The site on HpaR, the homoprotocatechuate degradation operon regulator, posed a problem of mixed chemistry. A binder had to cover a largely helical surface of alanine, valine, methionine and proline while accommodating the lysine, arginine and glutamate charges beside it.

The target sequence was: MVKRPADSANGSAPAAGPVPRPAARQVPMRDFSRSLPMSLLRAREAVMRQFRPSLREHGLTEQQWRILRALAAIDAVEVTELARTAFLLGPSLSRILRDLEARNLIERKTAKADQRRSMVSISKEGVKLMASVAPTSEAIYAEITRRFGARRLAELQEMLGALELSLAELGSADDTIAEG

The starting design, a 71-residue minibinder, was: SSEAQKAESKALKKELKAILKEVKKMKDDPDLKYIYDFSKKYIKEHKNDNSPHVKEMIRFLLLANKALSLD

Backbone model:
């Protein structure tokens, strides 16, 4: 049985019931800690906090790991496309790629059709590093799944995907690179 | 949706099993032996798990076995 909603059963405050805060003192917006963006940020932080010690043991930051994971999912990608996929600002991505390249974890290749375009891919050493992290990463995922519940986790991920889809349908907005 | 994800997951696992049969004879390399053993265990432990996370891991294991077997 799912334990509880975060606050109350229905969230409404009847006028005849307990005294609501005076209108001038009730913030017209949600409490800062419970705003949707902050709720997502806090949930993300709770998850990422589980992975950070393992990443640090392998000399990786969260952003470096995110880039390696993105590159492992595709053969090679243009740098601008990688920035969008990884939700990173261009200057931040350039610094991260320079650091990863210095460690021989990625490779740069000139695109055959246009030698001015830079393609990036994960190197054999990058693959070896990811493979060394994989068992601990999987153990952490397994523990998160066990504590939260496999069904609940699947439902959460489906709802997050549905939220993204719904907001994309609202219209075009500038792509904003998130560095959370 | 669920049927498509299940079918894709099964196809990926089948492909990984095929690669592992080829890699089995080449696993004297410690790095390759490590990822080969992990891959075999992972497929067994997640036989019925068709989640996006498992699919992503299988794709990575495919990459790793291929990349590390090409000396």
């Amino acid at each position: 049985m799912v334990k509880r909603p975060a606050d109350s059963a229905n969230g409404s405050a009847p006028a005849a019931g307990p005294v609501p805060r005076p209108a001038a003192r009730q913030v017209p917006m949600r409490d800062f800690s419970r705003s949707l963006p902050m709720s997502l940020l806090r949930a993300r932080e709770a998850v990422m906090r589980q992975f950070r010690p393992s990443l640090r043991e392998h000399g990786l930051t969260e952003q470096q790991w995110r880039i390696l994971r993105a590159l492992a999912a595709i053969d090679a990608v243009e740098v601008t496309e990688l920035a969008r996929t990884a939700f990173l600002l261009g200057p931040s991505l350039s610094r991260i790629l320079r650091d990863l390249e210095a460690r021989n974890l990625i490779e740069r290749k000139t695109a055959k059709a246009d030698q001015r375009r830079s393609m990036v891919s994960i190197s054999k050493e990058g693959v070896k590093l990811m493979a060394s992290v994989a068992p601990t990463s999987e153990a952490i995922y397994a523990e998160i799944t066990r504590r939260f519940g496999a069904r609940r986790l699947a439902e959460l991920q489906e709802m997050l995907g549905a939220l993204e889809l719904s907001l994309a349908e609202l219209g075009s907005a500038d792509d904003t690179i998130a560095e959370g | 949706s669920s049927e498509a994800q299940k079918a894709e997951s099964k196809a990926l696992k089948k492909e990984l099993k095929a690669i592992l049969k080829e890699v089995k004879k080449m696993k004297d390399d410690p790095d390759l032996k490590y990822i080969y053993d992990f891959s075999k265990k992972y497929i067994k432990e997640h036989k019925n798990d068709n989640s996006p996370h498992v699919k992503e891991m299988i794709r990575f294991l495919l990459l790793a076995n291929k990349a590390l077997s090409l000396d």

All structures and outcomes here came from computational prediction, not measurement, and real binding may differ.

Trial 1 made p.Ala67Gln in binder helix 3, where alanine had grazed target Lys124. The predicted effect on binding was favorable, and the variant became the working design. Glutamine lightly touched target Lys124 and Val127. Its reach may have helped, although contacts elsewhere also shifted.

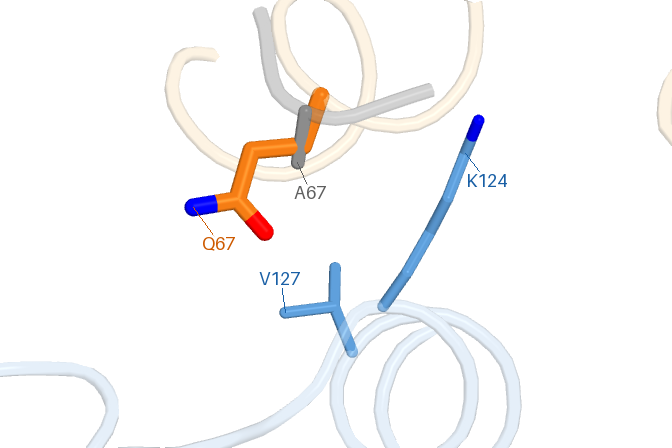
Binder p.Ala67Gln is shown with target Lys124 and Val127, the old side chain gray, the new one orange and target residues blue. Only one of the repeated predictions is pictured each time, with dashes for its possible hydrogen bonds; the text counts only contacts that most of the models share.

Trial 2, p.Met57Tyr, replaced a helix 3 methionine lying against target Glu138. The mutant was modelled to bind far worse and was dropped. No reliable pose emerged; perhaps a rigid ring could not fit where a flexible chain had.

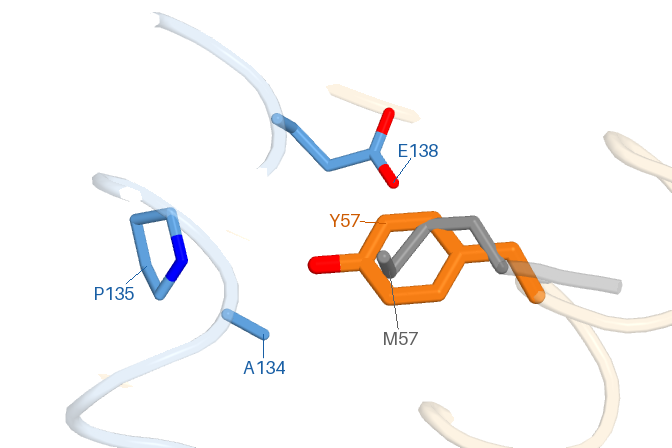
Binder p.Met57Tyr is shown with target Ala134, Pro135 and Glu138.

Trial 3, p.Ala64Tyr, changed a helix 3 alanine that just reached target Val127 and Ala131. This variant was expected to bind far more weakly than the working design. Its placement was uncertain, but lack of room for the ring was a plausible cause.

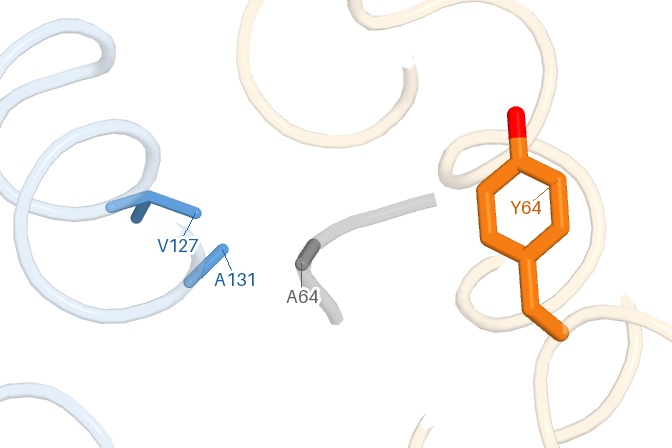
Binder p.Ala64Tyr is overlaid on the earlier pose, beside target Val127 and Ala131.

Trial 4 combined p.Asp31Phe + p.Phe38Asn. The loop aspartate had brushed target Lys128, while the helix 2 phenylalanine had covered target Ala134, Pro135 and Glu138. Predicted binding fell sharply, leaving no dependable pose. Losing the aromatic cover could explain this, but neither mutation was tested alone.

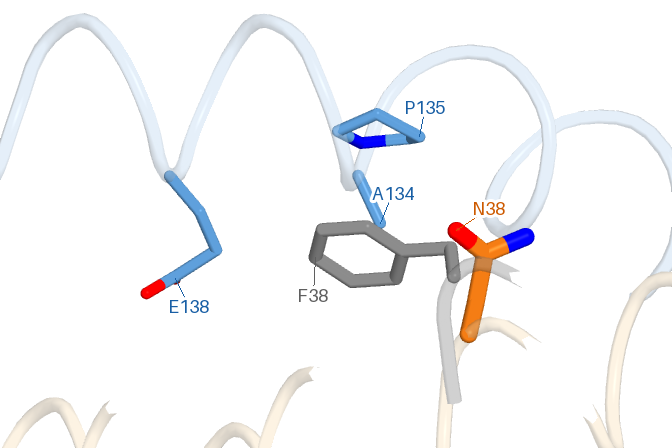
Binder p.Phe38Asn is shown with target Ala134, Pro135 and Glu138.

Trial 5, p.His53Val, removed a helix 3 histidine that hydrogen-bonded to target Glu138 and rested against it and Tyr141. The computed effect was strongly unfavorable. Valine only grazed target Gln157, and binder Tyr42 also lost its hydrogen bond to target Glu138, suggesting that histidine had supported a polar network around the carboxylate.

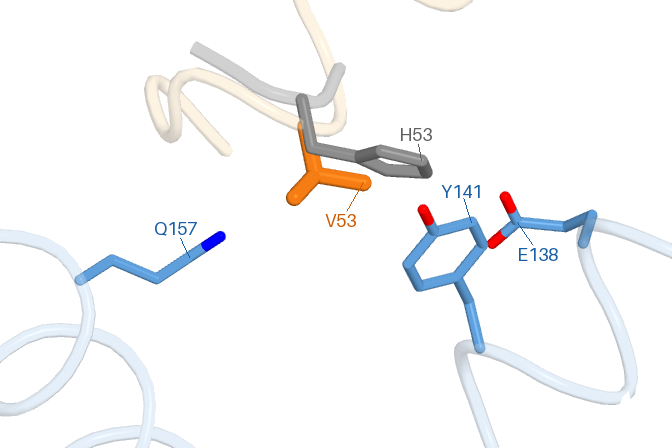
Binder p.His53Val is shown with target Glu138, Tyr141 and Gln157.

Trial 6, p.Leu32Tyr, altered a loop leucine that leaned on target Lys128. The mutation made predicted binding far worse. Without a trustworthy pose, the contacts offered no explanation.

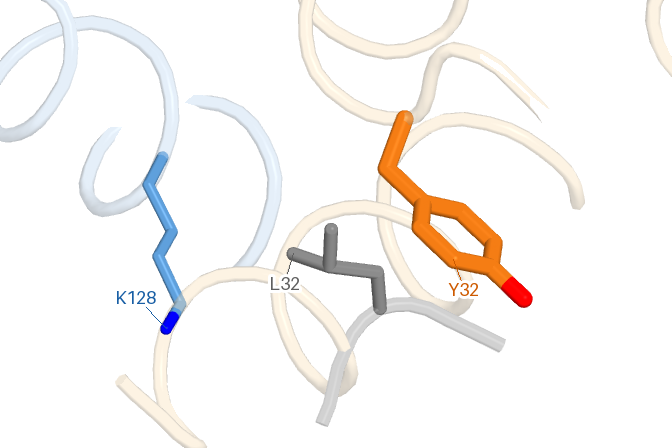
Binder p.Leu32Tyr is overlaid on the earlier pose, beside target Lys128.

Trial 7, p.His53Tyr, returned to the histidine beside target Glu138 and Tyr141. The variant was expected to bind more weakly than the working design. Tyrosine kept the hydrogen bond and packing with target Glu138 but lost Tyr141, and binder Tyr42 again lost its hydrogen bond. Apparently the size of the ring mattered as well as its polarity.

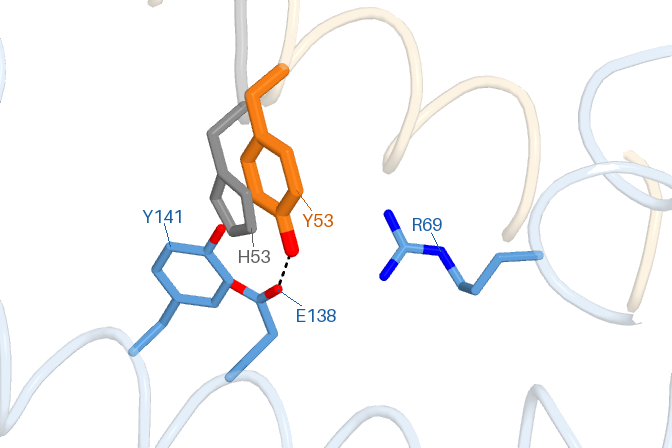
Binder p.His53Tyr is shown with target Arg69, Glu138 and Tyr141.

Trial 8, p.Asp31Trp, replaced the loop aspartate that skimmed target Lys128. Modelled binding dropped steeply. Tryptophan lay against target Lys128, Ala131 and Ser132, but binder Leu32, Phe38 and Phe60 lost their respective contacts with target Lys128, Ala134 and Ala72. The indole may have gained its place by unseating other parts of the interface.

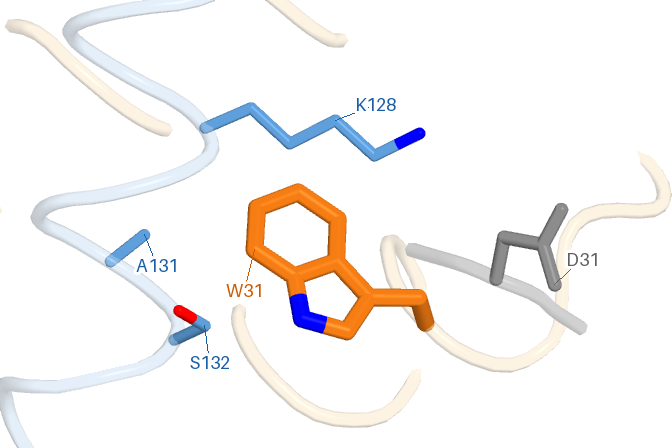
Binder p.Asp31Trp is shown with target Lys128, Ala131 and Ser132.

Trial 9 paired p.Tyr34Trp + p.Leu68Glu. The helix 2 tyrosine had contacted target Ser132, and the helix 3 leucine target Lys124 and Lys128. The predicted effect was strongly unfavorable, and the complex could not be placed with confidence. Either the larger ring or the loss of nonpolar packing against the lysines could have been responsible.

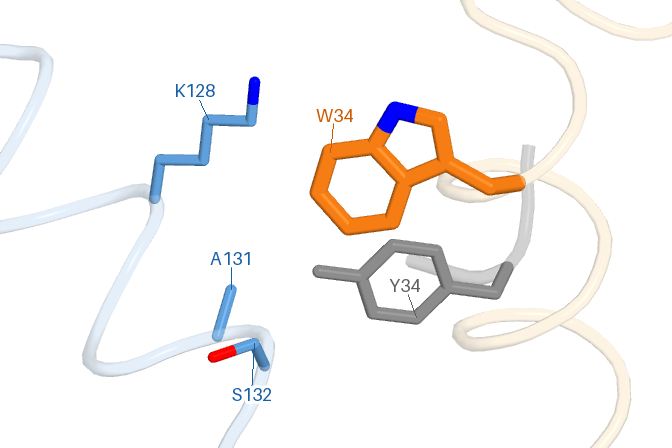
Binder p.Tyr34Trp is overlaid on the earlier pose, beside target Lys128, Ala131 and Ser132.

Trial 10, p.Glu45Lys, reversed a helix 2 charge that had no persistent contact with the target. The mutant was computed to bind worse. Lysine found no lasting partner either, so direct contacts did not explain the result.

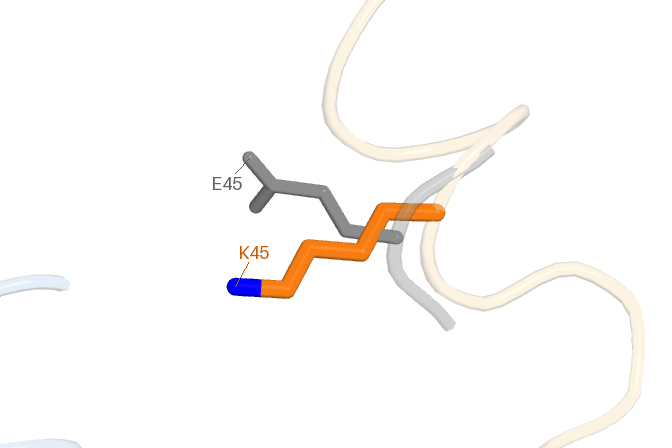
Binder p.Glu45Lys is shown with no target residue near enough to draw.

Trial 11, p.Glu56Asp, shortened the helix 3 acid that formed a salt bridge with target Arg69. The variant was expected to bind about as tightly as the working design, and was not kept. Aspartate scarcely reached the arginine, while binder Asp31 gained a salt bridge to target Lys128. Either the original bridge contributed little or changes elsewhere offset its loss.

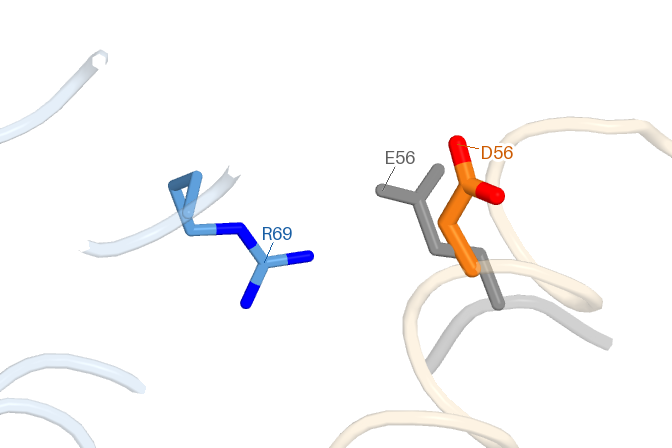
Binder p.Glu56Asp is shown with target Arg69.

Trial 12, p.Gln67Lys, changed the glutamine in light contact with target Lys124 and Val127. Predicted binding rose, and lysine entered the working design. It hydrogen-bonded to the backbone of target Ile122 and lay along Ser123 and Lys124. A long nonpolar stem ending in a hydrogen-bond donor probably suited this stretch, where the target passed from strand to helix.

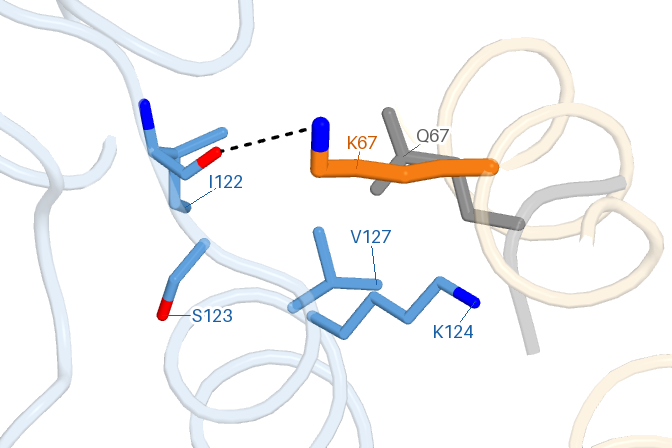
Binder p.Gln67Lys is shown with target Ile122, Ser123, Lys124 and Val127.

Trial 13 made p.Leu62Ile + p.Leu63Phe in helix 3. Binder Leu62 had no regular target partner, and Leu63 rested on target Ala72. Together the mutations improved modelled binding, and both were carried forward. Isoleucine stayed out of the interface, whereas phenylalanine spanned target Ala72, Ile122 and Val127. Binder Tyr34 also moved its hydrogen bond from the backbone of target Ala131 to that of Lys128. Fuller cover of the nonpolar patch was a likely reason, though the two contributions were not separated.

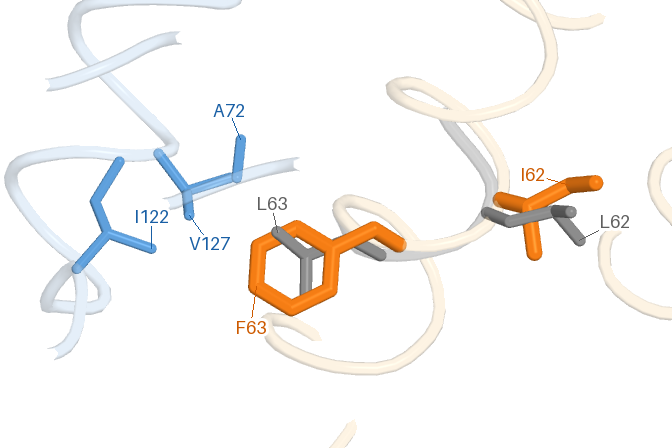
Binder p.Leu62Ile + p.Leu63Phe is shown with target Ala72, Ile122 and Val127.

Trial 14, p.Ala64Ile, enlarged the alanine that now only brushed target Val127. The computed effect on binding was unfavorable. Isoleucine pressed against target Val127 and Ala131, but binder Phe60 lost its contact with that valine and binder Tyr34 its hydrogen bond. As with tyrosine here, added bulk seemed to crowd a close approach between helices.

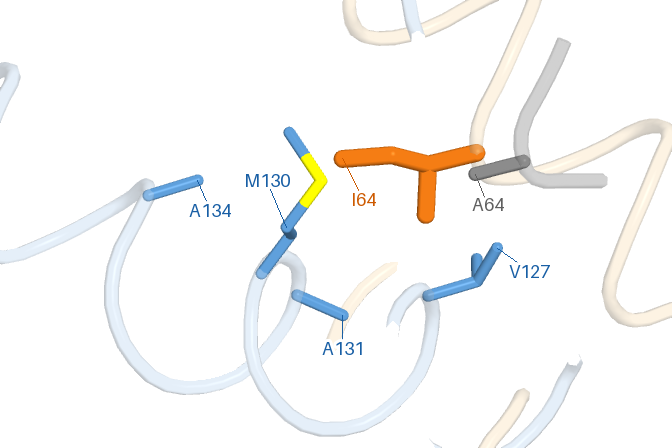
Binder p.Ala64Ile is shown with target Val127, Met130, Ala131 and Ala134.

Trial 15, p.Glu56Tyr, replaced the glutamate paired with target Arg69. The mutant was predicted to bind far worse and had no convincing pose. Since aspartate had been tolerated without the salt bridge, ring bulk or loss of negative charge seemed a likelier cause than the broken bridge alone.

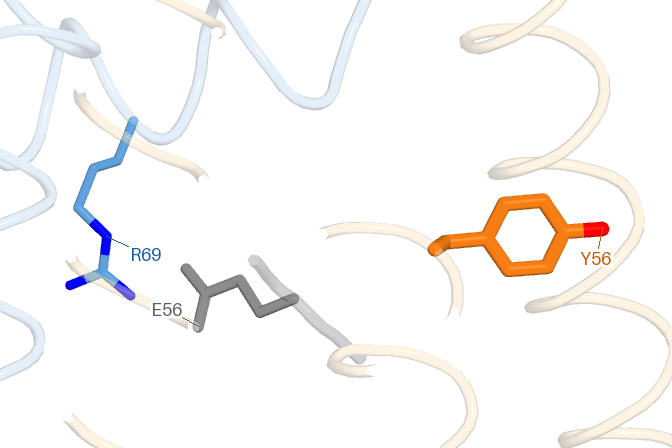
Binder p.Glu56Tyr is overlaid on the earlier pose, beside target Arg69.

Trial 16 combined p.His46Arg + p.His53Ile. Binder His46, in helix 2, had grazed target Glu138, while binder His53 hydrogen-bonded to that glutamate and nestled against it and target Tyr141. The variant was expected to bind far more weakly than the working design. Arginine formed a salt bridge with the glutamate, and isoleucine retained only the tyrosine contact. The new bridge apparently could not replace the bonding histidine, although arginine might have carried its own cost.

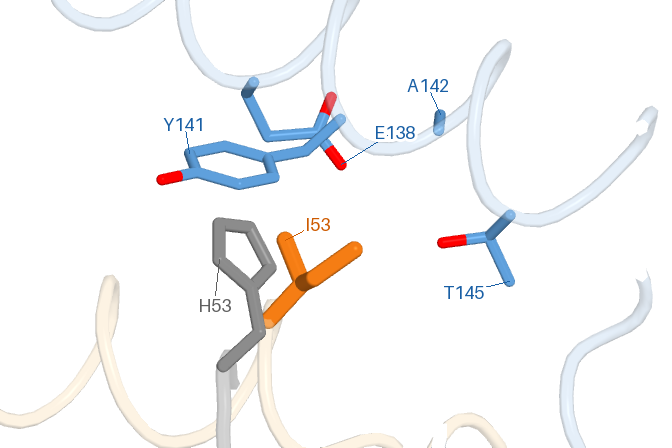
Binder p.His53Ile is shown with target Glu138, Tyr141, Ala142 and Thr145.

Trial 17, p.Phe60Tyr, added a hydroxyl to the helix 3 ring seated on target Ala72, Val127, Met130 and Ala131. Computed binding went down. Tyrosine still lay against target Ala72 and Met130, but met Val127 and Ala131 through hydrogen bonds to their backbone. These probably did not repay the cost of burying a polar group.

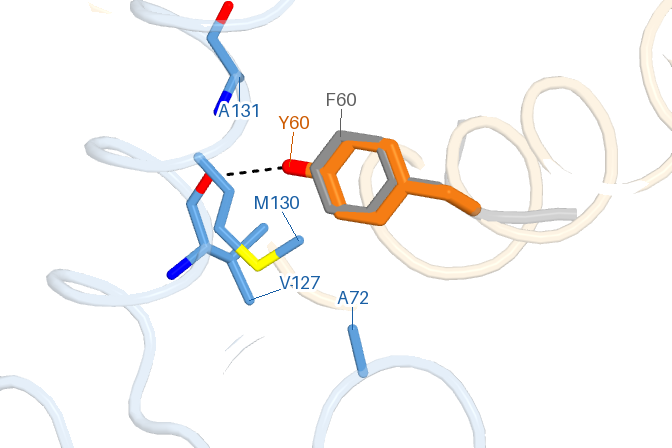
Binder p.Phe60Tyr is shown with target Ala72, Val127, Met130 and Ala131.

Trial 18, p.Tyr34Thr + p.Phe60His, changed that same phenylalanine along with the tyrosine that hydrogen-bonded to the backbone of target Lys128 and covered Ala131 and Ser132. The predicted effect was strongly unfavorable. Threonine made no sustained contact, and histidine kept only target Ala72. Both smaller, more polar residues gave up packing, so either or both may have caused the loss.

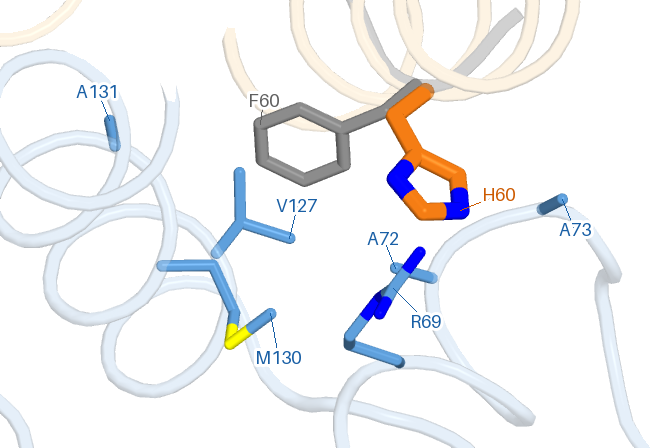
Binder p.Phe60His is shown with target Arg69, Ala72, Ala73, Val127, Met130 and Ala131.

The best design overall came from trial 13 and differed from the start by p.Leu62Ile + p.Leu63Phe + p.Ala67Lys. It was predicted to bind far better than the start, with a confidently modelled interface.

Its sequence was: SSEAQKAESKALKKELKAILKEVKKMKDDPDLKYIYDFSKKYIKEHKNDNSPHVKEMIRFLIFANKKLSLD

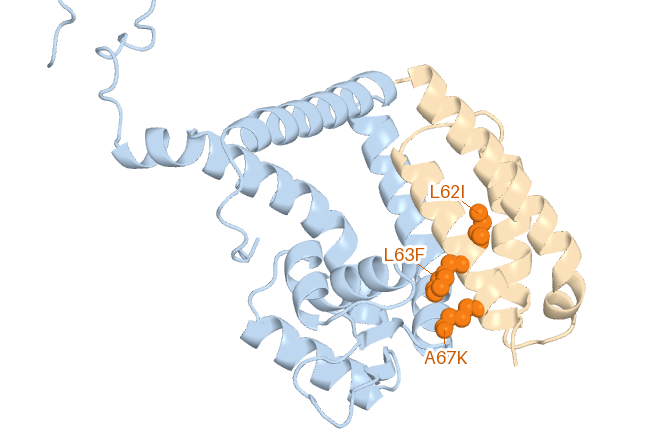
The whole final complex is shown with the target pale blue, the binder pale orange and side chains that differ from the start as orange spheres.

The predictions favored nonpolar rings over the target's hydrophobic patch: binder Phe60 on target Ala72, Val127, Met130 and Ala131, and binder Phe63, introduced with Ile62, extending to target Ile122. Binder Tyr34, Ile35, Phe38 and Met57 covered the target helix from Ala131 to Pro135, and binder Leu68 lay against target Lys124, Val127 and Lys128. They also favored well-placed hydrogen-bond donors on either side, with binder His53 and Tyr42 at target Glu138 and binder Lys67 at the backbone of target Ile122. Binder position 56 accepted either acid opposite target Arg69, and position 64 did best as alanine.

The changes to avoid in the binder, by these predictions, were bulky aromatics at 31, 32, 56 and 57, added bulk at 64, a polar ring at 60, replacement of His53 and charge reversal at 45. Extra contacts often failed to improve modelled binding when they came at the expense of existing ones.